# Design review: an antibody Fv against Cas2

The target was CRISPR-associated endoribonuclease Cas2 2 from Thermoprotei.

Target sequence: MKLLVVYDVSDDSKRNKLANNLKKLGLERIQRSAFEGDIDSQRVKDLVRVVKLIVDTNTDIVHIIPLGIRDWERRIVIGREGLEEWLV

Starting Fv, numbered sequentially along each chain: VH: EVQLVQSGAEVKKPGSSVKVSCKASGGTSRYSESSWVRQAPGQGLEWMGVISLENGQINYAQKFQGRVTITADESTSTAYMELSSLRSEDTAVYYCAREFFSIEDFEPSTYWGQGTLVTVSS VL: NFMLTQPHSVSESPGKTVTISCTRSSGSIGYQSVQWYQQRPGSAPTTVIYDDSKRPSGVPDRFSGSIDSSSNSASLTISGLKTEDEADYYCQSEGTTEIILVFGGGTKLTVL

Modelled complex:
């Protein structure tokens, strides 16, 4: 299943912890607060648990968006290629 | 191995309050959530609310909003549920259910307490 | 909010196979984990399936769980039925946008 995860997490420590766990779950960063990847249904359940444990639902928001293969392939990218240049 | 031990049975009069405790023994400081679930005689399981012991976030079932208070003491691994303005319909066995989640291997574990009978009678 | 619908009762003979359904009224059943609990008379519930299909340690492998996305339902299957399996069974899942837990109405399994 292709997923797009986008978030707005206020606390810097929680935000870094979330990003590290998204990487551990096999997702790749595409923007400062956005990750994508192909993960199986069990990993989606793990992802939801991780998000629930890390974020404060009163101040933060996380969207976990399932994508079809065609939806991902039809995406339009405007701006810089090379994620490292954005994540300085 | 984690075990959940709840406080003992209580007999209450209508209009009073009850506070039930649930302590994890052999416990861990892993990420955990504590849910409260009740079961009236001959009825199914009814969720009342949940607290995260990690960050104190709480969610209540709409039916109990305004009458239930769920709290936790992280230092003792104990969750509490208080139900106020008791009625005869609140006669039930009250269970705690606790989910532990390890960020190390992403495996959840769920445990149930033994249940606490609360009887509301005049 | 959503509901989880279970049959009120099922029965089957020892040694046979029974399946208990759990249908979600709204939102995809595949996005949230489904748990199954067994409750014998006078006892607390115990987990027999978590995360749709996994068994906790000590639960016999004749208990299995599955998801059917096309019917938006989960199933608990018990093969090689034993009289000790006679109990109430509850499915449980979570809301997609709200932090809520929902239990099915429960299914009484009779082993005759």
């Amino acid at each position: 299943m292709k997923l797009l995860v986008v978030y707005d997490v206020s606390d810097d420590s929680k935000r870094n912890k979330l990003a590290n766990n998204l990487k551990k779950l096999g997702l790749e960063r595409i923007q400062r607060s956005a990750f994508e990847g192909d993960i199986d249904s069990q990993r989606v359940k793990d992802l939801v648990r991780v998000v629930k444990l890390i974020v404060d639902t009163n101040t933060d928001i996380v969207h976990i968006i399932p994508l079809g293969i065609r939806d991902w392939e039809r995406r339009i990218v405007i701006g810089r290629e090379g994620l490292e240049e954005w994540l300085v | 191995e984690v075990q959940l031990v709840q406080s003992g049975a209580e007999v209450k009069k209508p209009g009073s309050s009850v506070k039930v405790s649930c302590k994890a023994s052999g416990g861990t400081s892993r990420y955990s959530e504590s849910s409260w679930v009740r079961q009236a005689p001959g009825q199914g399981l009814e969720w009342m609310g949940v607290i995260s012991l990690e960050n104190g976030q709480i969610n209540y079932a709409q039916k109990f909003q305004g009458r239930v208070t769920i709290t936790a003491d992280e230092s003792t691994s104990t969750a509490y549920m208080e139900l106020s303005s008791l009625r005869s319909e609140d006669t039930a066995v009250y269970y705690c259910a606790r989910e532990f989640f390890s960020i190390e291997d992403f495996e959840p574990s769920t445990y149930w307490g033994q249940g606490t009978l609360v009887t509301v009678s005049s | 909010n959503f509901m989880l619908t279970q049959p009120h009762s099922v029965s089957e003979s020892p040694g046979k196979t029974v399946t208990i359904s759990c249908t979600r009224s709204s939102g995809s059943i595949g996005y949230q984990s489904v748990q199954w609990y067994q409750q014998r008379p006078g006892s607390a519930p115990t987990t027999v399936i978590y995360d749709d299909s996994k068994r906790p340690s000590g639960v016999p492998d004749r208990f299995s769980g599955s998801i059917d996305s096309s019917s938006n339902s989960a199933s608990l299957t018990i093969s090689g039925l034993k009289t000790e399996d006679e109990a109430d069974y509850y499915c449980q899942s979570e809301g997609t946008t709200e932090i809520i837990l929902v239990f099915g109405g429960g299914t009484k399994l009779t082993v005759l």

All structures and effects described here were computed from models of the interface, not measured.

## Step 1: heavy E99R/F101L/P108R, light Y31K

Heavy E99, F101 and P108 converged on target R49, with F101 also covering V50 and L53, while light Y31 lay against target M1 and P66. The mutations were predicted to impair binding severely, and no reliable pose emerged. Placing arginines around target R49 probably caused repulsion.

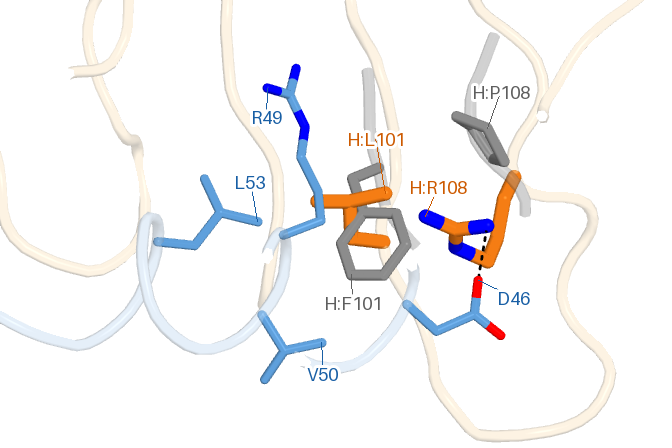
Heavy F101L/P108R near target D46, R49, V50 and L53, with old side chains gray, new ones orange and target residues blue. Only one of the repeated predictions is pictured each time, with dashes for its possible hydrogen bonds; the text follows the consensus of the predictions, so the two can differ.

## Step 2: heavy F106R, light Q32G

Heavy F106 rested on target K24, L25, D46 and V50; light Q32 grazed target K45 and V48. This pair was predicted to impair binding. Heavy R106 paired with target D46 but sat near the like-charged R43, which may explain why the pose shifted and backbone hydrogen bonds to target K24 disappeared.

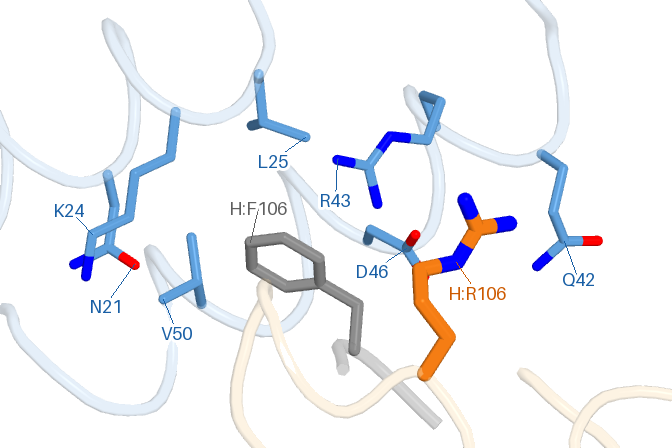
Heavy F106R among target K24, L25, R43, D46 and V50.

## Step 3: heavy Y31F/E54L/E99S/F106S

Heavy Y31 hydrogen-bonded to target K17, heavy E54 brushed target L53, heavy E99 paired with target R49, and heavy F106 covered the patch around target L25. A large impairment of binding was predicted. Without a dependable pose, it could not be traced to any one lost contact.

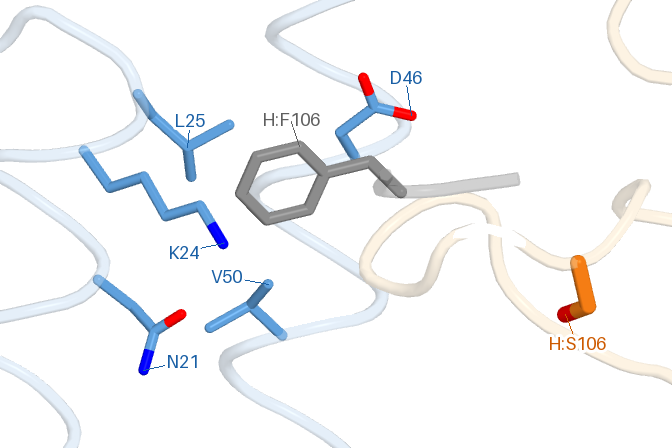
Heavy F106S, overlaid on the earlier pose, near target K24, L25, D46 and V50.

## Step 4: light Y31H/I99V

Light Y31 contacted target M1 and P66, and light I99 leaned on target K52. Shrinking both was predicted to impair binding. The pose became uncertain, perhaps because less nonpolar surface met the target.

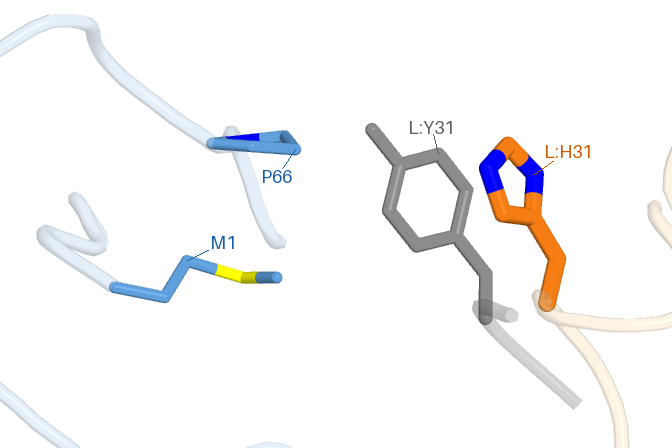
Light Y31H beside target M1 and P66.

## Step 5: light Y31S/E94Q

Light Y31 supplied the ring against target P66, while light E94 formed a salt bridge with target K52. Predicted binding was sharply impaired, with no settled pose. Serine offered little packing surface and glutamine no charge, so either could have contributed.

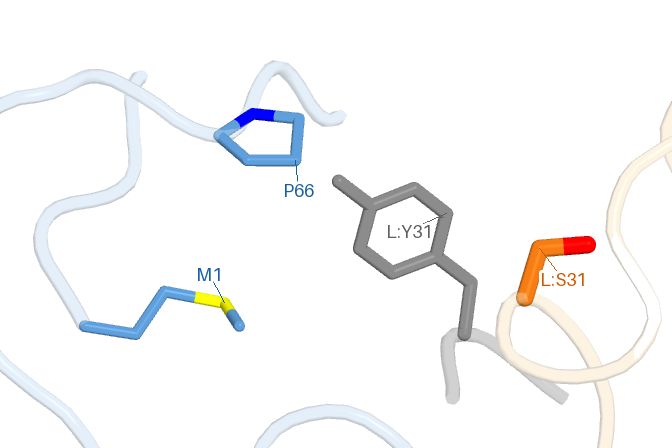
Light Y31S beside target M1 and P66.

## Step 6: heavy N55W/E99D/F106D, light D51L

Heavy N55 skimmed target K52, L53 and V55, and heavy F106 lay over target L25 and D46. Heavy E99 and light D51 both paired with target R49. The set was predicted to impair binding greatly and gave no trustworthy pose. Shortening one acidic partner of target R49 and removing the other was a plausible cause.

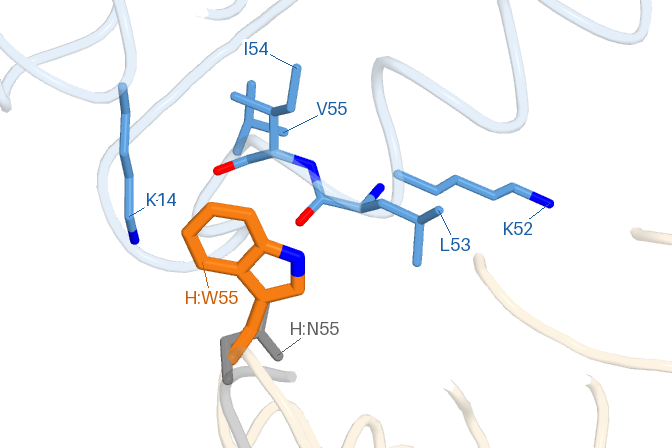
Heavy N55W, overlaid on the earlier pose, near target K52, L53 and V55.

## Step 7: heavy I103V, light Y31D/S33N/D52Y

Heavy I103 made a backbone hydrogen bond to target K24, and light Y31 covered target P66. Light S33 and D52 met target K45, the latter through a salt bridge. These mutations were predicted to impair binding badly. No pose was convincing, possibly reflecting the loss of both ring packing and a charge pair.

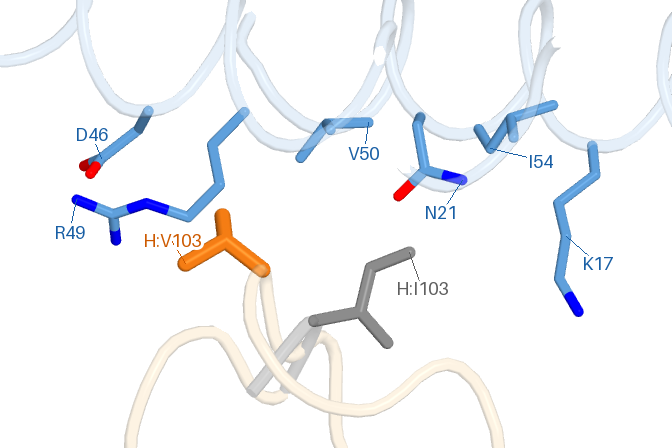
Heavy I103V with target N21, D46, R49 and V50.

## Step 8: heavy Y31F/E99S/I103L, light E98K

Heavy Y31, E99 and I103 made polar contacts with target K17, R49 and K24, respectively; light E98 had no lasting partner. The combination was predicted to impair binding. Heavy F31 packed against target K17, L53 and I54, heavy L103 reached target N21, L25 and V50, and light K98 bonded to target N58. These gains apparently did not offset losses that included the salt bridge to target R49.

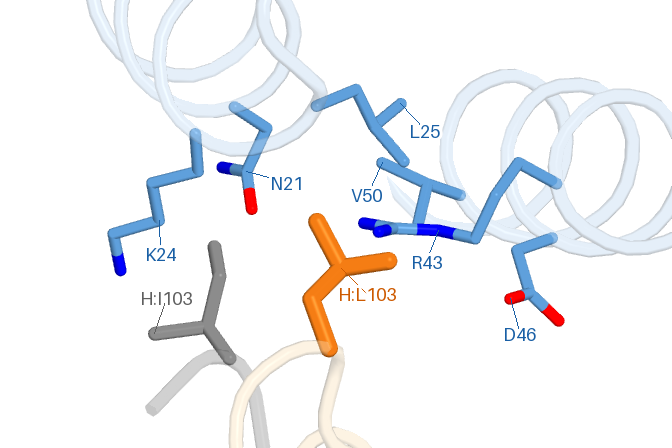
Heavy I103L near target N21, L25 and V50, with the old binder overlaid on the new pose.

## Step 9: heavy Y31F/E99D

Heavy Y31 bonded to target K17 and touched L53, while heavy E99 paired with target R49. These conservative mutations were predicted to impair binding and left the pose unresolved. The missing hydroxyl or the acid's shorter reach could have been responsible.

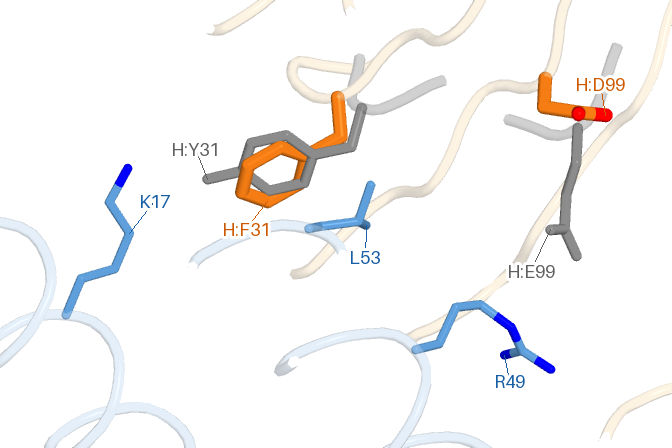
Heavy Y31F/E99D with target K17, R49 and L53.

## Step 10: heavy F106L, light G30I

Heavy F106 sat against target L25 and V50, and light G30 made a backbone hydrogen bond to target K45. The prediction was impaired binding, with no firm pose to explain it. The starting design remained the running best.

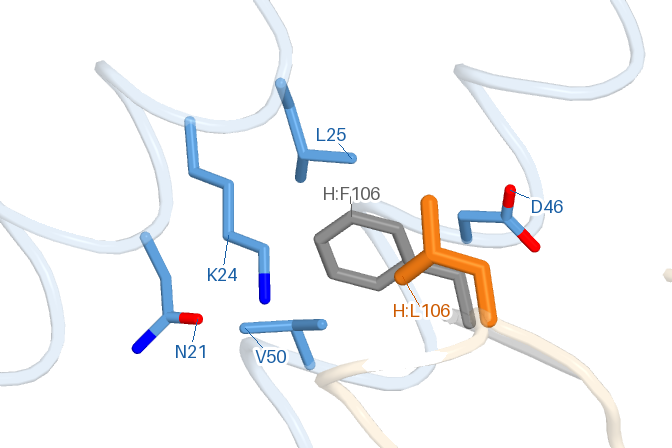
Heavy F106L near target K24, L25, D46 and V50.

## Step 11: heavy F106S/P108Y, light Q32V/T97N

Heavy F106 covered the patch around target D46, and heavy P108 touched target R49. Light Q32 grazed target K45 and V48, while light T97 had no regular contact. Together the mutations were predicted to improve binding, and the variant became the running best.

Heavy S106 hydrogen-bonded to target D46, heavy Y108 lay against target R49, and light V32 gained a backbone bond to target K45. Light N97 stayed unengaged. A small hydroxyl group by the acid and a broad ring by the arginine plausibly suited this helix. Heavy E99 lost its salt bridge to target R49, so that pairing appeared dispensable here.

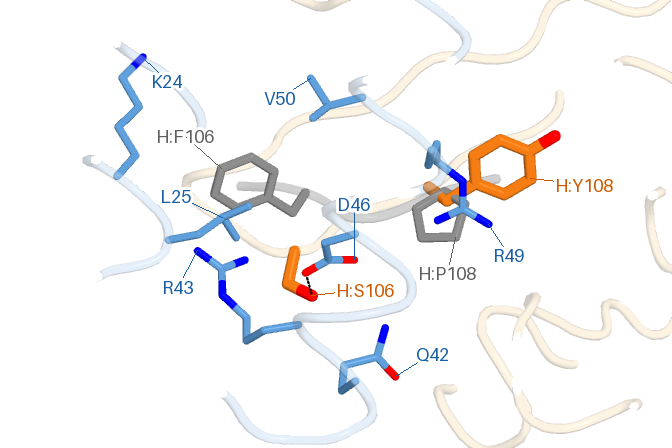
Heavy F106S/P108Y near target R43, D46, R49 and V50.

## Step 12: heavy I103L, light Y31W

In the running best, heavy I103 contacted target N21, L25 and V50 and made a backbone bond to R43. Light Y31 now only brushed target K45 and V48. The pair was predicted to improve binding and was carried forward.

Heavy L103 kept the backbone bond and nestled against target N21, K24, L25 and D46. Light W31 reached target V44 and P66. Its larger ring probably restored nonpolar packing there, although neither mutation was tested alone.

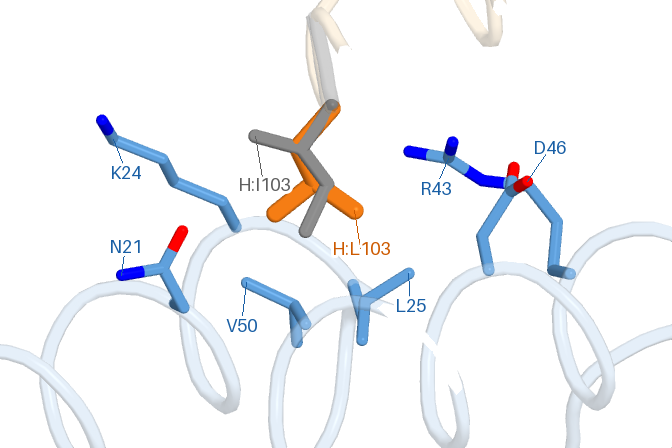
Heavy I103L among target N21, K24, L25, R43 and D46.

## Step 13: heavy Y31F/E33A/E54L, light G30R

Heavy Y31 lay across target K17, V50, L53 and I54 and bonded to N21. Heavy E33 touched target L53, whereas heavy E54 and light G30 made only glancing contacts. This set was predicted to impair binding and was dropped. Heavy L54 settled on target L53, heavy F101 lost that contact, and heavy F31 disengaged. The rearrangement may have traded broad packing for a poorer fit.

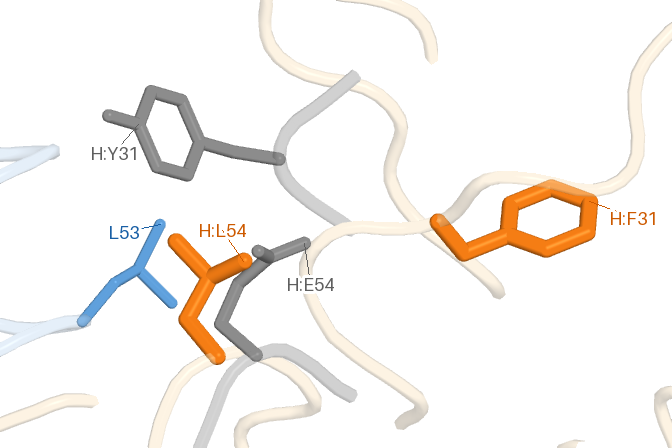
Heavy Y31F/E54L near target L53, with the old binder overlaid on the new pose.

## Step 14: heavy L103S, light D51W

Heavy L103 filled the patch around target L25. Light D51 paired with target R49, though close to the like-charged D46. Replacing both was predicted to impair binding severely, and neither mutation was kept. Heavy S103 bonded to target N21, and light W51 contacted target K45, D46 and R49. These contacts likely could not replace the leucine's packing and the aspartate's charge.

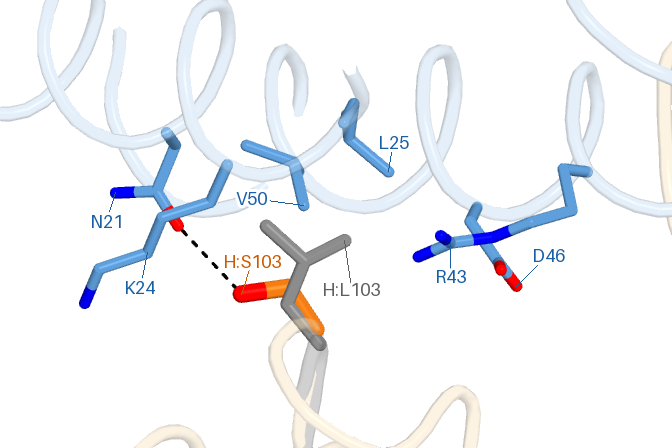
Heavy L103S near target N21, L25, R43 and D46.

## Step 15: light I29L/T96I

Light I29 grazed target K45, and light T96 skimmed target V48 and K52. Predicted binding improved, making this the running best. Light L29 formed a backbone bond to target K45 and light I99 reached target T57, while light I96 remained peripheral. A subtle repositioning of the loops seemed likelier than direct packing by the new side chains.

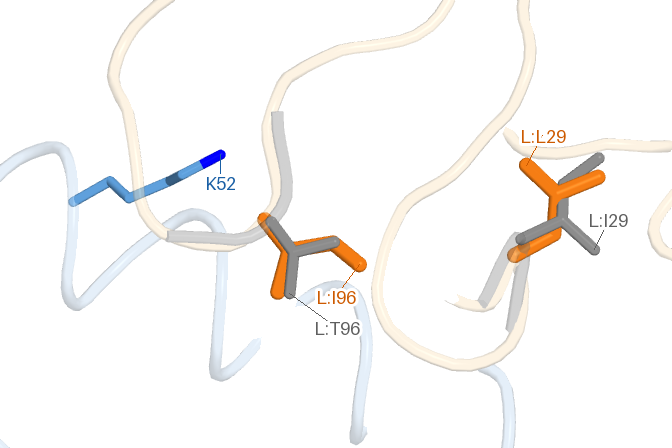
Light I29L/T96I with target K52.

## Step 16: heavy Y31R/Y108F, light L29I/K54F

Heavy Y31 spanned target K17, V50, L53 and I54, and heavy Y108 rested on target R49. Light L29 bonded to target K45, and light K54 brushed target Q42. The mutations were predicted to impair binding greatly and were discarded.

Heavy R31 retained only its contacts with target N21 and L53, and light I29 lost the backbone bond. Both phenylalanines kept their predecessors' contacts. The lost ring packing and hydrogen bond were therefore the likelier causes.

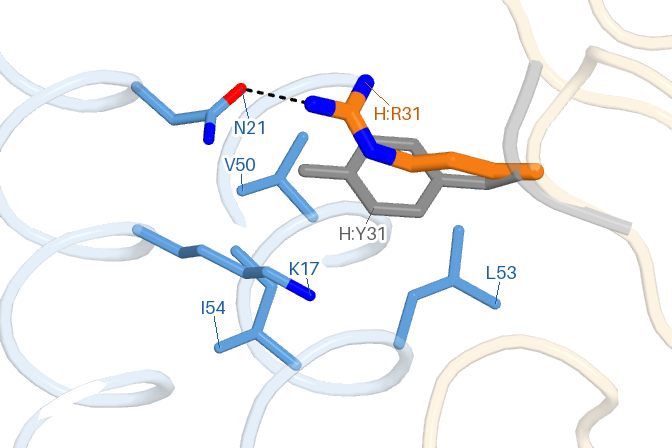
Heavy Y31R among target K17, N21, V50, L53 and I54.

## Step 17: heavy R30E/Y31F, light G30D/G95A

Heavy R30 had no stable partner, while heavy Y31 packed around target L53 and bonded to N21. Light G30 grazed target V44 and K45, and light G95 made a backbone bond to target K52. The set was predicted to improve binding and was kept.

Heavy E30 formed a salt bridge with target K24, and heavy F31 preserved the ring packing without the hydrogen bond. Light D30 and A95 kept the earlier contacts. Charge reversal beside a lysine-rich helix probably helped, though its share was not isolated.

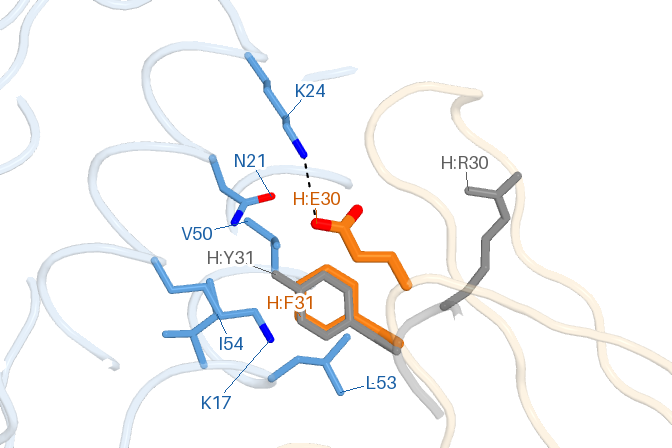
Heavy R30E/Y31F with target K17, K24, V50, L53 and I54.

## Heavy R30E/Y31F/I103L/F106S/P108Y, light I29L/G30D/Y31W/Q32V/G95A/T96I/T97N

The best design combined steps 11, 12, 15 and 17. It was predicted to improve binding greatly over the start, with a confidently modelled interface.

Final sequence: VH: EVQLVQSGAEVKKPGSSVKVSCKASGGTSEFSESSWVRQAPGQGLEWMGVISLENGQINYAQKFQGRVTITADESTSTAYMELSSLRSEDTAVYYCAREFFSLEDSEYSTYWGQGTLVTVSS VL: NFMLTQPHSVSESPGKTVTISCTRSSGSLDWVSVQWYQQRPGSAPTTVIYDDSKRPSGVPDRFSGSIDSSSNSASLTISGLKTEDEADYYCQSEAINEIILVFGGGTKLTVL

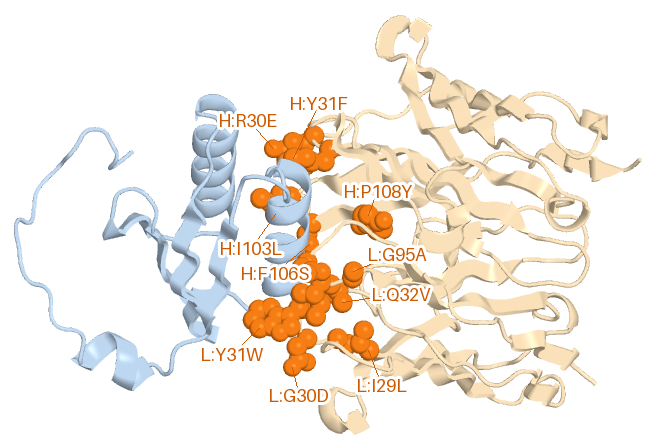
The final complex, with the target pale blue, the binder pale orange and mutated side chains as orange spheres.

The predictions favored nonpolar packing along the target's helices. Aromatic rings at heavy 31 and 101 covered target V50 and L53, leucine at heavy 103 met target L25, and tryptophan at light 31 covered target V44, V48, I64 and P66. Serine at heavy 106 and tyrosine at heavy 108, introduced together, suited target D46 and R49.

They also favored acids facing the target's basic residues: heavy E30 for target K24, and light D51, D52 and E94 for target R49, K45 and K52, respectively. Backbone bonds tied light 29 and 32 to target K45, and light 95 and 98 to target K52.

The predictions disfavored combinations that removed those light-chain acids, shrank light 31 or heavy 103, or put arginine at heavy 31, 99, 106 or 108. Every set that mutated heavy E99 also fared worse. Context mattered, however: heavy Y31F, I103L and F106S each appeared in both favored and disfavored variants, so one poor combination was weak evidence against a mutation.